Interviewer: The target is a MerR family transcriptional regulator from Microbacteriaceae.

Target sequence: MKLRQLAERTGASTATIKYWIREGIVPPGTLRNQTTAEYGTPHVERVELVRTLRGHFDLSIAEVRRLTSMIDDERAPVLGIMEACQLIATGLRRPEAPVEARHADLVGEVVRGADWPDVASVARDALAEALHVAEAAGFAIPAERLAQYAASLAEIAERDIEVVRRFTAEPSRAVAGGRPARQGGATSEQDTWKPSRDVVATRMLRGAHVQVQLLLAMNQLAHTSAAIRAHRDDAGGDVPPPAP

Starting binder: GGDAAEADRPQRRELARGFAEYRDDLDRRLAAVDDPDGPEARELRRQRALATEYAFFVLMPSSD

Predicted structure:
Amino acid sequence: MKLRQLAERTGASTATIKYWIREGIVPPGTLRNQTTAEYGTPHVERVELVRTLRGHFDLSIAEVRRLTSMIDDERAPVLGIMEACQLIATGLRRPEAPVEARHADLVGEVVRGADWPDVASVARDALAEALHVAEAAGFAIPAERLAQYAASLAEIAERDIEVVRRFTAEPSRAVAGGRPARQGGATSEQDTWKPSRDVVATRMLRGAHVQVQLLLAMNQLAHTSAAIRAHRDDAGGDVPPPAP
Amino acid sequence: GGDAAEADRPQRRELARGFAEYRDDLDRRLAAVDDPDGPEARELRRQRALATEYAFFVLMPSSD
């Protein structure tokens, strides 16, 4: 496709796409006849990724380039790309220094109390960092409060993982849901297509963002509702909710 | 109405196949490890668990 078609399909302006090509985050088109560049599916996918990072997550060009450089490096593991996307979408921070023992111990107590596997993860480090930040801001977070969060979130997370397991449980040899297998036709098609790293990154960013926004809104709704109930009980039940 | 859900379903199925292939490759590699309690086996099990977690976000339906 031509540059104008790429712009129309992706919703980015031609000027913006040219700028991203100049910055090295969108690959250049293939010259067809000395004066006309041609673009394909990889360009559509990259432009969509860059729009997501710039528009939705407000990343700088330098931050976008770090991620696109990782995607372009064939040596970079796909799980490392996914981890980077998850951190962007959640806003969680890795510790810059070794995690303090008391915070690591408190996270360990949460893991044991929830009967969660005792394995290292970015999520454990991020929770320890969140506890460090809370303490530095003058907050003491009781272990009991963390255990309550763990109990509620474990049920949600178990349902989320079951959804993935159900959706990915299709038999390797055949149809699920009553649809016949594509006999013979599958050998003439690219049914073994692997998703591009750009598509996987874009989906990870969007999916993680949706999950975070829902949890934030639900948590706020729960606290507002509890505050309204408590204020009504104290005041005899007729006081309107406080304004934000 | 529903057109976005119809367009998303084929991509989600392709991504689910990619996840299943990635998972199956990790399982084959894990079965081939000499020491099932060694650092290589632990790393492969960690990667397998992370792949499942990330697949939840990647495969999230847009309008189911």

Designer: All structures and binding effects here are computed, not measured.

Interviewer: Which direction does binding move with Arg23Lys?

Designer: Nowhere; predicted binding stays about flat. Arg23, in the binder's first helix, only grazes the target's Thr168. Lysine keeps the charge and hydrogen-bonds to that threonine, without evident benefit, so we keep arginine.

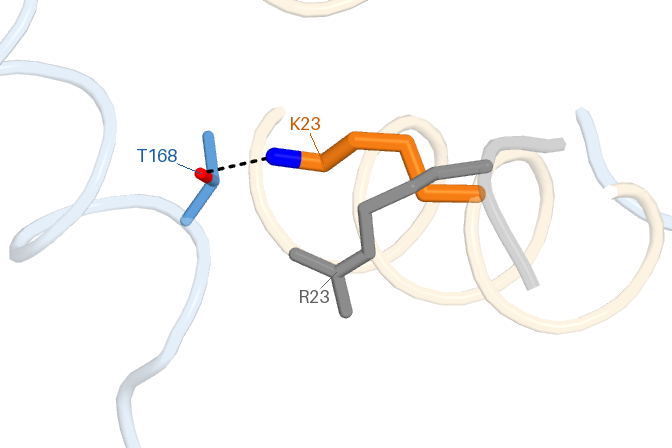
Arg23Lys by the target's Thr168, with the old side chain gray, the new one orange and target residues blue. Each close-up shows one of several predicted models, with close polar atoms joined by dashes; the description keeps to bonds found in a majority of the models.

Interviewer: Is Leu15Gly tolerated without loss of affinity?

Designer: No, predicted affinity falls sharply. Leu15, also in the first helix, rests against the target's Pro195 and Arg203. With glycine, no reliable bound arrangement emerges. Removing the side chain probably costs packing, and may loosen the helix too.

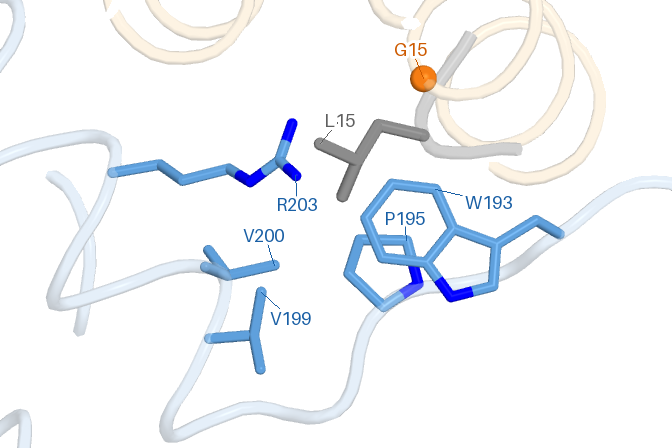
Leu15Gly near the target's Pro195 and Arg203.

Interviewer: Is Leu15Glu an upgrade over the best design so far?

Designer: No, it's a large predicted downgrade. Glutamate still touches the target's Pro195 and forms a salt bridge with its Arg203. But that arginine loses its salt bridge to the binder's Asp8 and its hydrogen bond to the binder's Gln11. The new charge seems to compete with existing partners while replacing useful hydrophobic surface. Leucine stays.

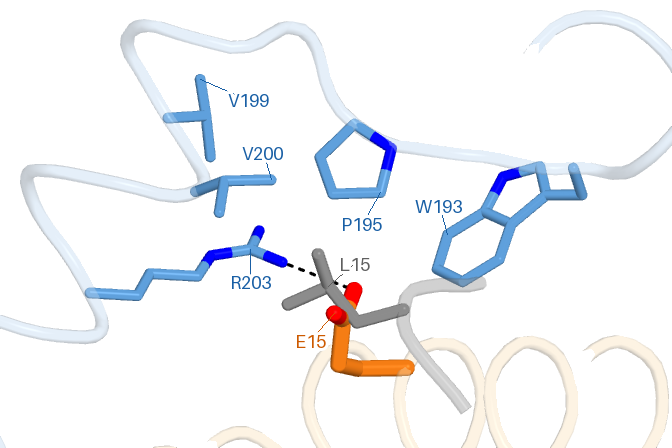
Leu15Glu near the target's Pro195, Val199 and Arg203.

Interviewer: Does Phe57Tyr with Asp64Arg strengthen binding?

Designer: Yes, it strengthens predicted binding, and both mutations carry forward. In the binder's second helix, Tyr57 lies against the target's Met204, Gly207, Ala208 and Gln211, just as phenylalanine does. At the binder's tail, Asp64 has no lasting partner, whereas Arg64 makes a backbone hydrogen bond with the target's Arg206. The binder's Arg23 also gains a hydrogen bond to the backbone of the target's Thr168. The mutations arrive together, so neither can take the credit.

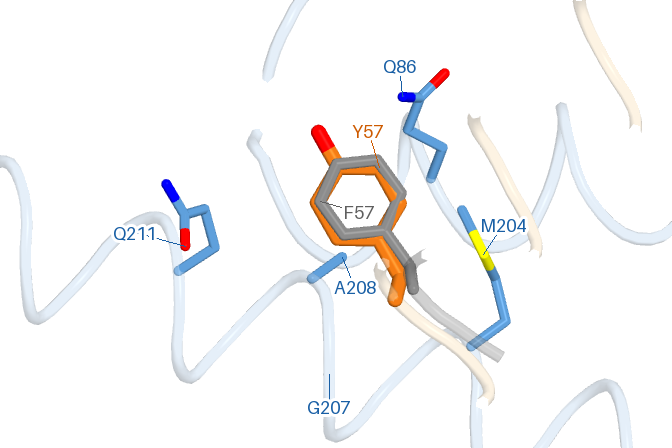
Phe57Tyr among the target's Met204, Gly207, Ala208 and Gln211.

Interviewer: Would Ala20Val with Tyr57Met strengthen the binder's grip?

Designer: No, the modelled grip weakens. Ala20, in the first helix, only brushes the target's Thr168, Pro171 and Ser172, while valine presses on its Phe167. Met57 gives up the ring's contact with the target's Gly207. The binder shifts, and its Arg12, Phe19 and Arg23 lose their hold around the target's Phe167 and Thr168. Added bulk at 20 or the missing ring could be responsible.

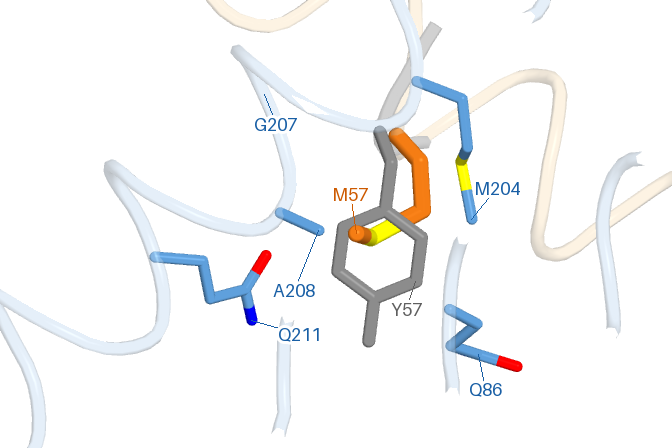
Tyr57Met near the target's Met204, Gly207 and Gln211.

Interviewer: True or false: Leu15Val with Ala20Phe strengthens binding.

Designer: False; predicted binding gets weaker. Val15 adds contact with the target's Val200 but lacks leucine's backbone hydrogen bond with its Trp193. Phe20 reaches the target's Val164 and Phe167. Again the binder moves, pulling its Arg12, Phe19 and Tyr22 off the target's Phe167, Thr168 and Val78, respectively. The new packing apparently displaces a better fit, though I can't separate the mutations.

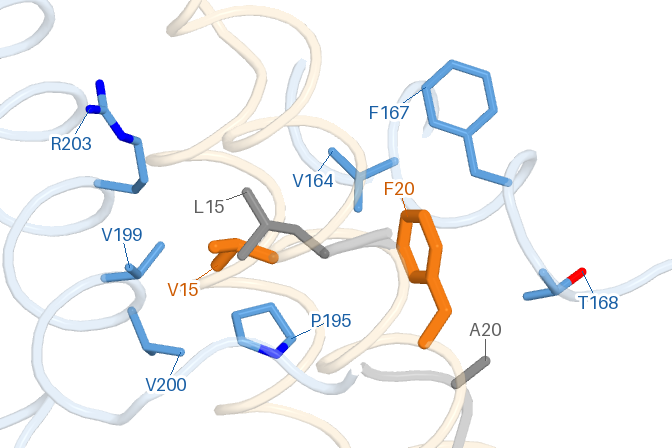
Leu15Val and Ala20Phe with the target's Val164, Phe167, Pro195 and Val200.

Interviewer: Which way does binding go with Tyr54Gln?

Designer: Downward, in the prediction. Tyr54, in the second helix, covers the target's Leu79, Met82, Glu83 and Met204. Glutamine hydrogen-bonds to that leucine's backbone but no longer touches the glutamate, and the binder's Tyr22 leaves the target's Val78. This mostly hydrophobic patch probably suits a broad ring better than a flexible amide.

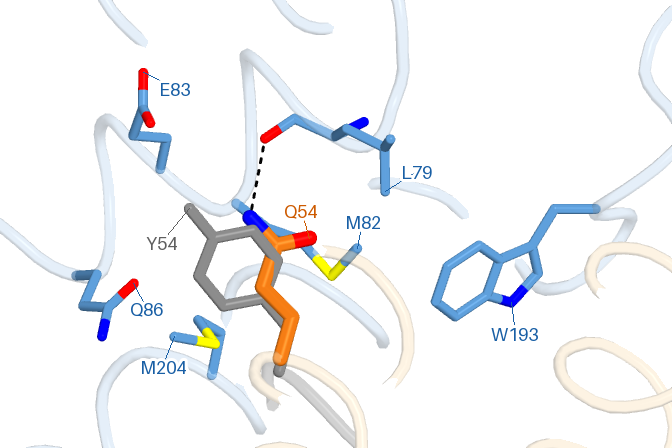
Tyr54Gln by the target's Leu79, Met82, Glu83 and Met204.

Interviewer: Are Leu15Ile and Tyr54Phe tolerated together?

Designer: No, much of the predicted affinity is lost. Phe54 keeps tyrosine's neighbors, while Ile15, like valine, gains the target's Val200 and loses the backbone bond with its Trp193. The binder shifts, and its Arg12, Phe19 and Tyr22 lose the same contacts as in the Val15 mutant. Branching close to the backbone at 15 may fit poorly, but the missing hydroxyl at 54 could matter too.

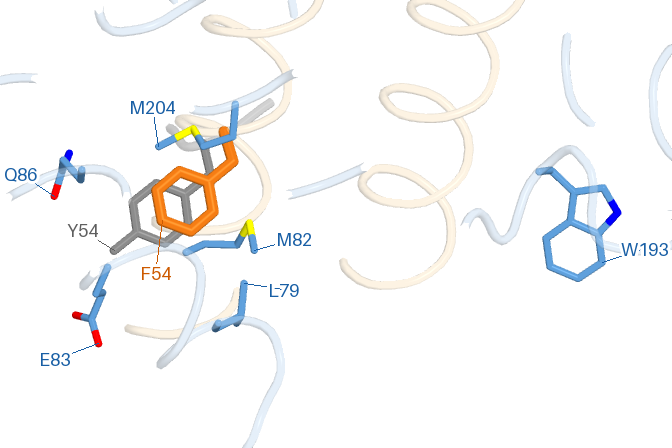
Tyr54Phe by the target's Leu79, Met82, Glu83 and Met204.

Interviewer: Is Glu21Ser with Tyr57Leu an upgrade?

Designer: No, it's a predicted downgrade. Glu21, in the first helix, forms a salt bridge with the target's Lys194; serine loses it and merely skims the target's Thr192. Leu57 meets the same residues as tyrosine, but without a flat aromatic face. Either loss could explain the decline.

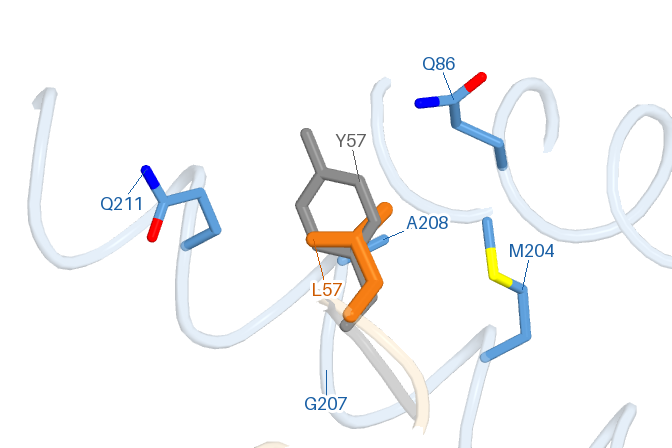
Tyr57Leu among the target's Met204, Gly207, Ala208 and Gln211.

Interviewer: Does Ala55Ile strengthen binding?

Designer: No, computed binding gets weaker. Ala55, in the second helix, sits against the target's Trp193, whereas isoleucine contacts its Val164. The binder is displaced, and its Arg12, Phe19 and Tyr22 once more lose their partners. I infer that this spot has little room for a larger side chain.

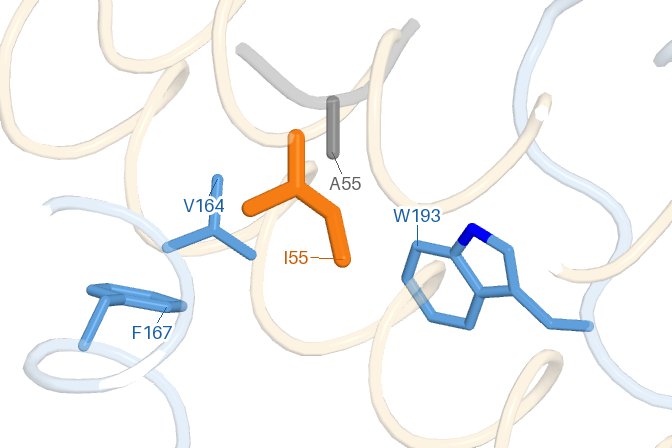
Ala55Ile with the target's Val164, Phe167 and Trp193.

Interviewer: Would Tyr22Trp with Asp24His tighten the grip?

Designer: No, predicted binding stays roughly where it is. Both sit in the first helix. Trp22 keeps tyrosine's contacts with the target's Val78 and Leu79 and extends to its Met82 and Trp193. His24 trades aspartate's hydrogen bond with the target's Ser172 for packing against its Pro171. A gain and a loss may cancel, or both may be neutral. Neither is kept.

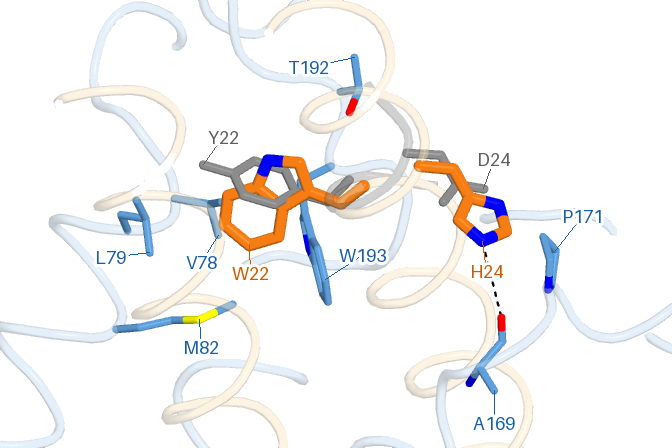
Tyr22Trp and Asp24His near the target's Val78, Leu79, Pro171 and Trp193.

Interviewer: True or false: Leu15Trp strengthens binding.

Designer: False; modelled binding weakens. Tryptophan keeps the target's Pro195 and Arg203 and adds its Val199, but the backbone bond with its Trp193 goes. As with glutamate, the binder's Asp8 and Gln11 lose their bonds to that arginine. The big ring probably crowds this polar network.

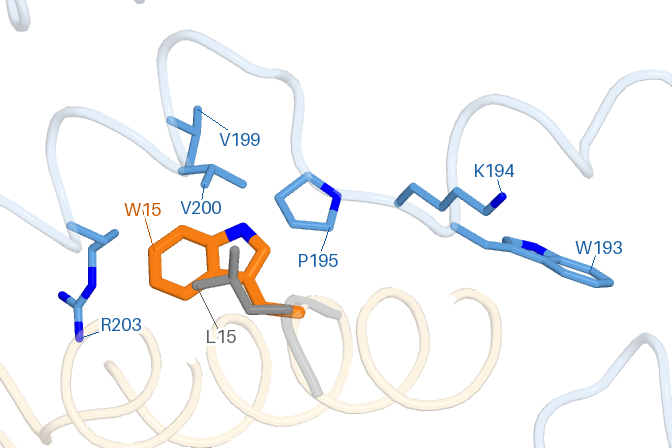
Leu15Trp near the target's Trp193, Pro195, Val199 and Arg203.

Interviewer: Which direction does binding move with Ala20Ser?

Designer: It stays about flat in the prediction. Where alanine hardly makes contact, serine hydrogen-bonds to the backbone of the target's Thr168. It seems small enough to fit, but the bond may only replace one with water. Alanine remains.

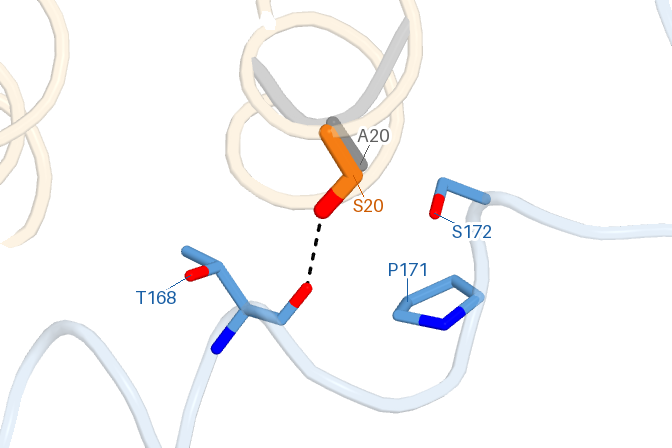
Ala20Ser beside the target's Thr168, Pro171 and Ser172.

Interviewer: Is Ala7Glu tolerated without loss of affinity?

Designer: Yes, with predicted affinity essentially unchanged. Neither residue makes a lasting target contact from this spot early in the first helix, so the charge probably faces solvent. It isn't carried forward.

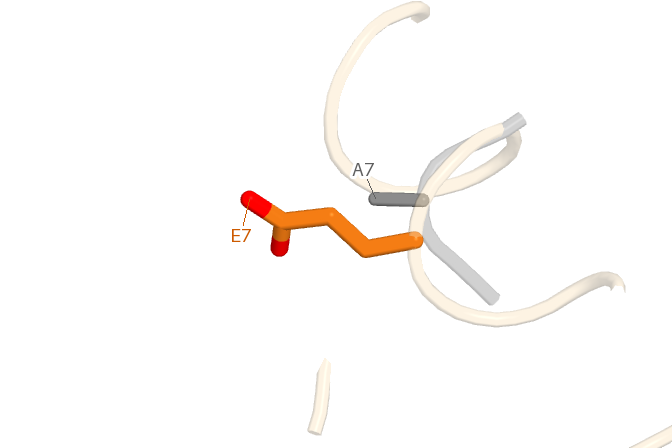
Ala7Glu, with no target residue close enough to draw.

Interviewer: Is Glu21Ser with Phe56Glu an upgrade over the best design so far?

Designer: No, it's a steep predicted downgrade, with no dependable placement of the binder. Serine removes the side chain that pairs with the target's Lys194. Phe56, in the second helix, lies against the target's Asp160, Val164 and Gln211, so glutamate would replace a packing ring with a negative charge near an aspartate. That is a plausible cause, but Phe56Glu never appears alone.

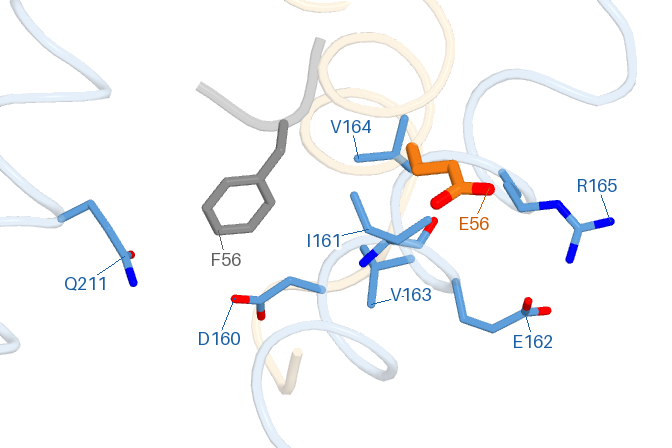
Phe56Glu laid onto the earlier design's pose, near the target's Asp160, Val164 and Gln211.

Interviewer: Does Met60Gln strengthen binding?

Designer: Yes, it strengthens predicted binding, and we keep it. Met60, in the loop after the second helix, touches the target's Gly207 and Val210 and makes a backbone hydrogen bond with its Arg203. Glutamine retains that bond and swaps the packing for a hydrogen bond to the glycine's backbone, which probably secures the loop better. The binder's Leu15, Phe19 and Val58 also adjust their packing, which may contribute.

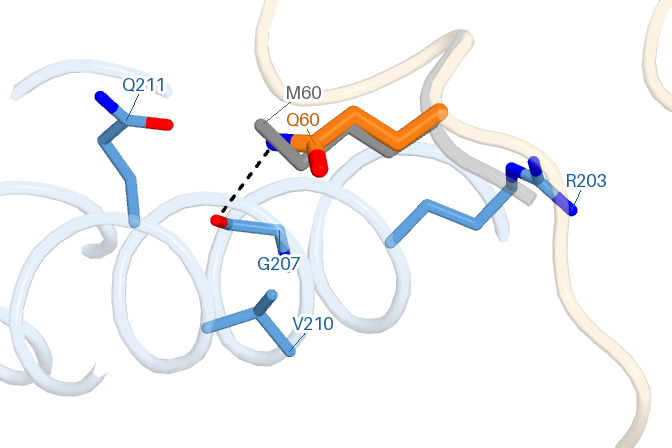
Met60Gln with the target's Arg203, Gly207 and Val210.

Interviewer: Which design comes out best overall?

Designer: The one carrying Phe57Tyr, Met60Gln and Asp64Arg. It is predicted to bind far better than the start, with a confidently modelled interface in which its Arg64 now forms a salt bridge with the target's Glu48.

Final binder: GGDAAEADRPQRRELARGFAEYRDDLDRRLAAVDDPDGPEARELRRQRALATEYAFYVLQPSSR

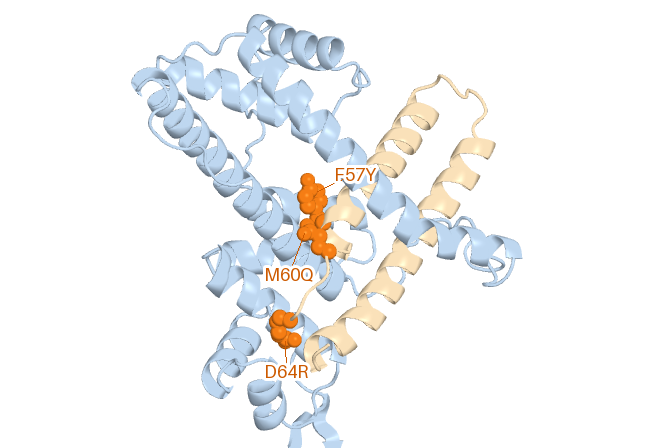
The final complex, with the target pale blue, the binder pale orange and side chains that differ from the start as orange spheres.

Interviewer: What does this target want from a binder?

Designer: The predictions favor a hydrophobic core with well-placed polar edges. In the first helix, that means leucine at 15, against the target's Trp193, Pro195 and Val199, with the binder's Asp8 and Gln11 free to engage the target's Arg203. The binder's Phe19, Tyr22 and Tyr54 cover the target's patch around Val78, Leu79 and Met82. Rings also look preferable at binder positions 56 and 57, though that evidence comes from paired mutations. At the tail, the predictions favor glutamine at 60, bonding to the target's backbone, and perhaps arginine at 64.

They disfavor glycine, glutamate or tryptophan at binder position 15, glutamine at 54, and extra bulk at 55 and possibly 20. A new contact is no guarantee of better predicted binding, especially when it moves the binder off the contacts it already has.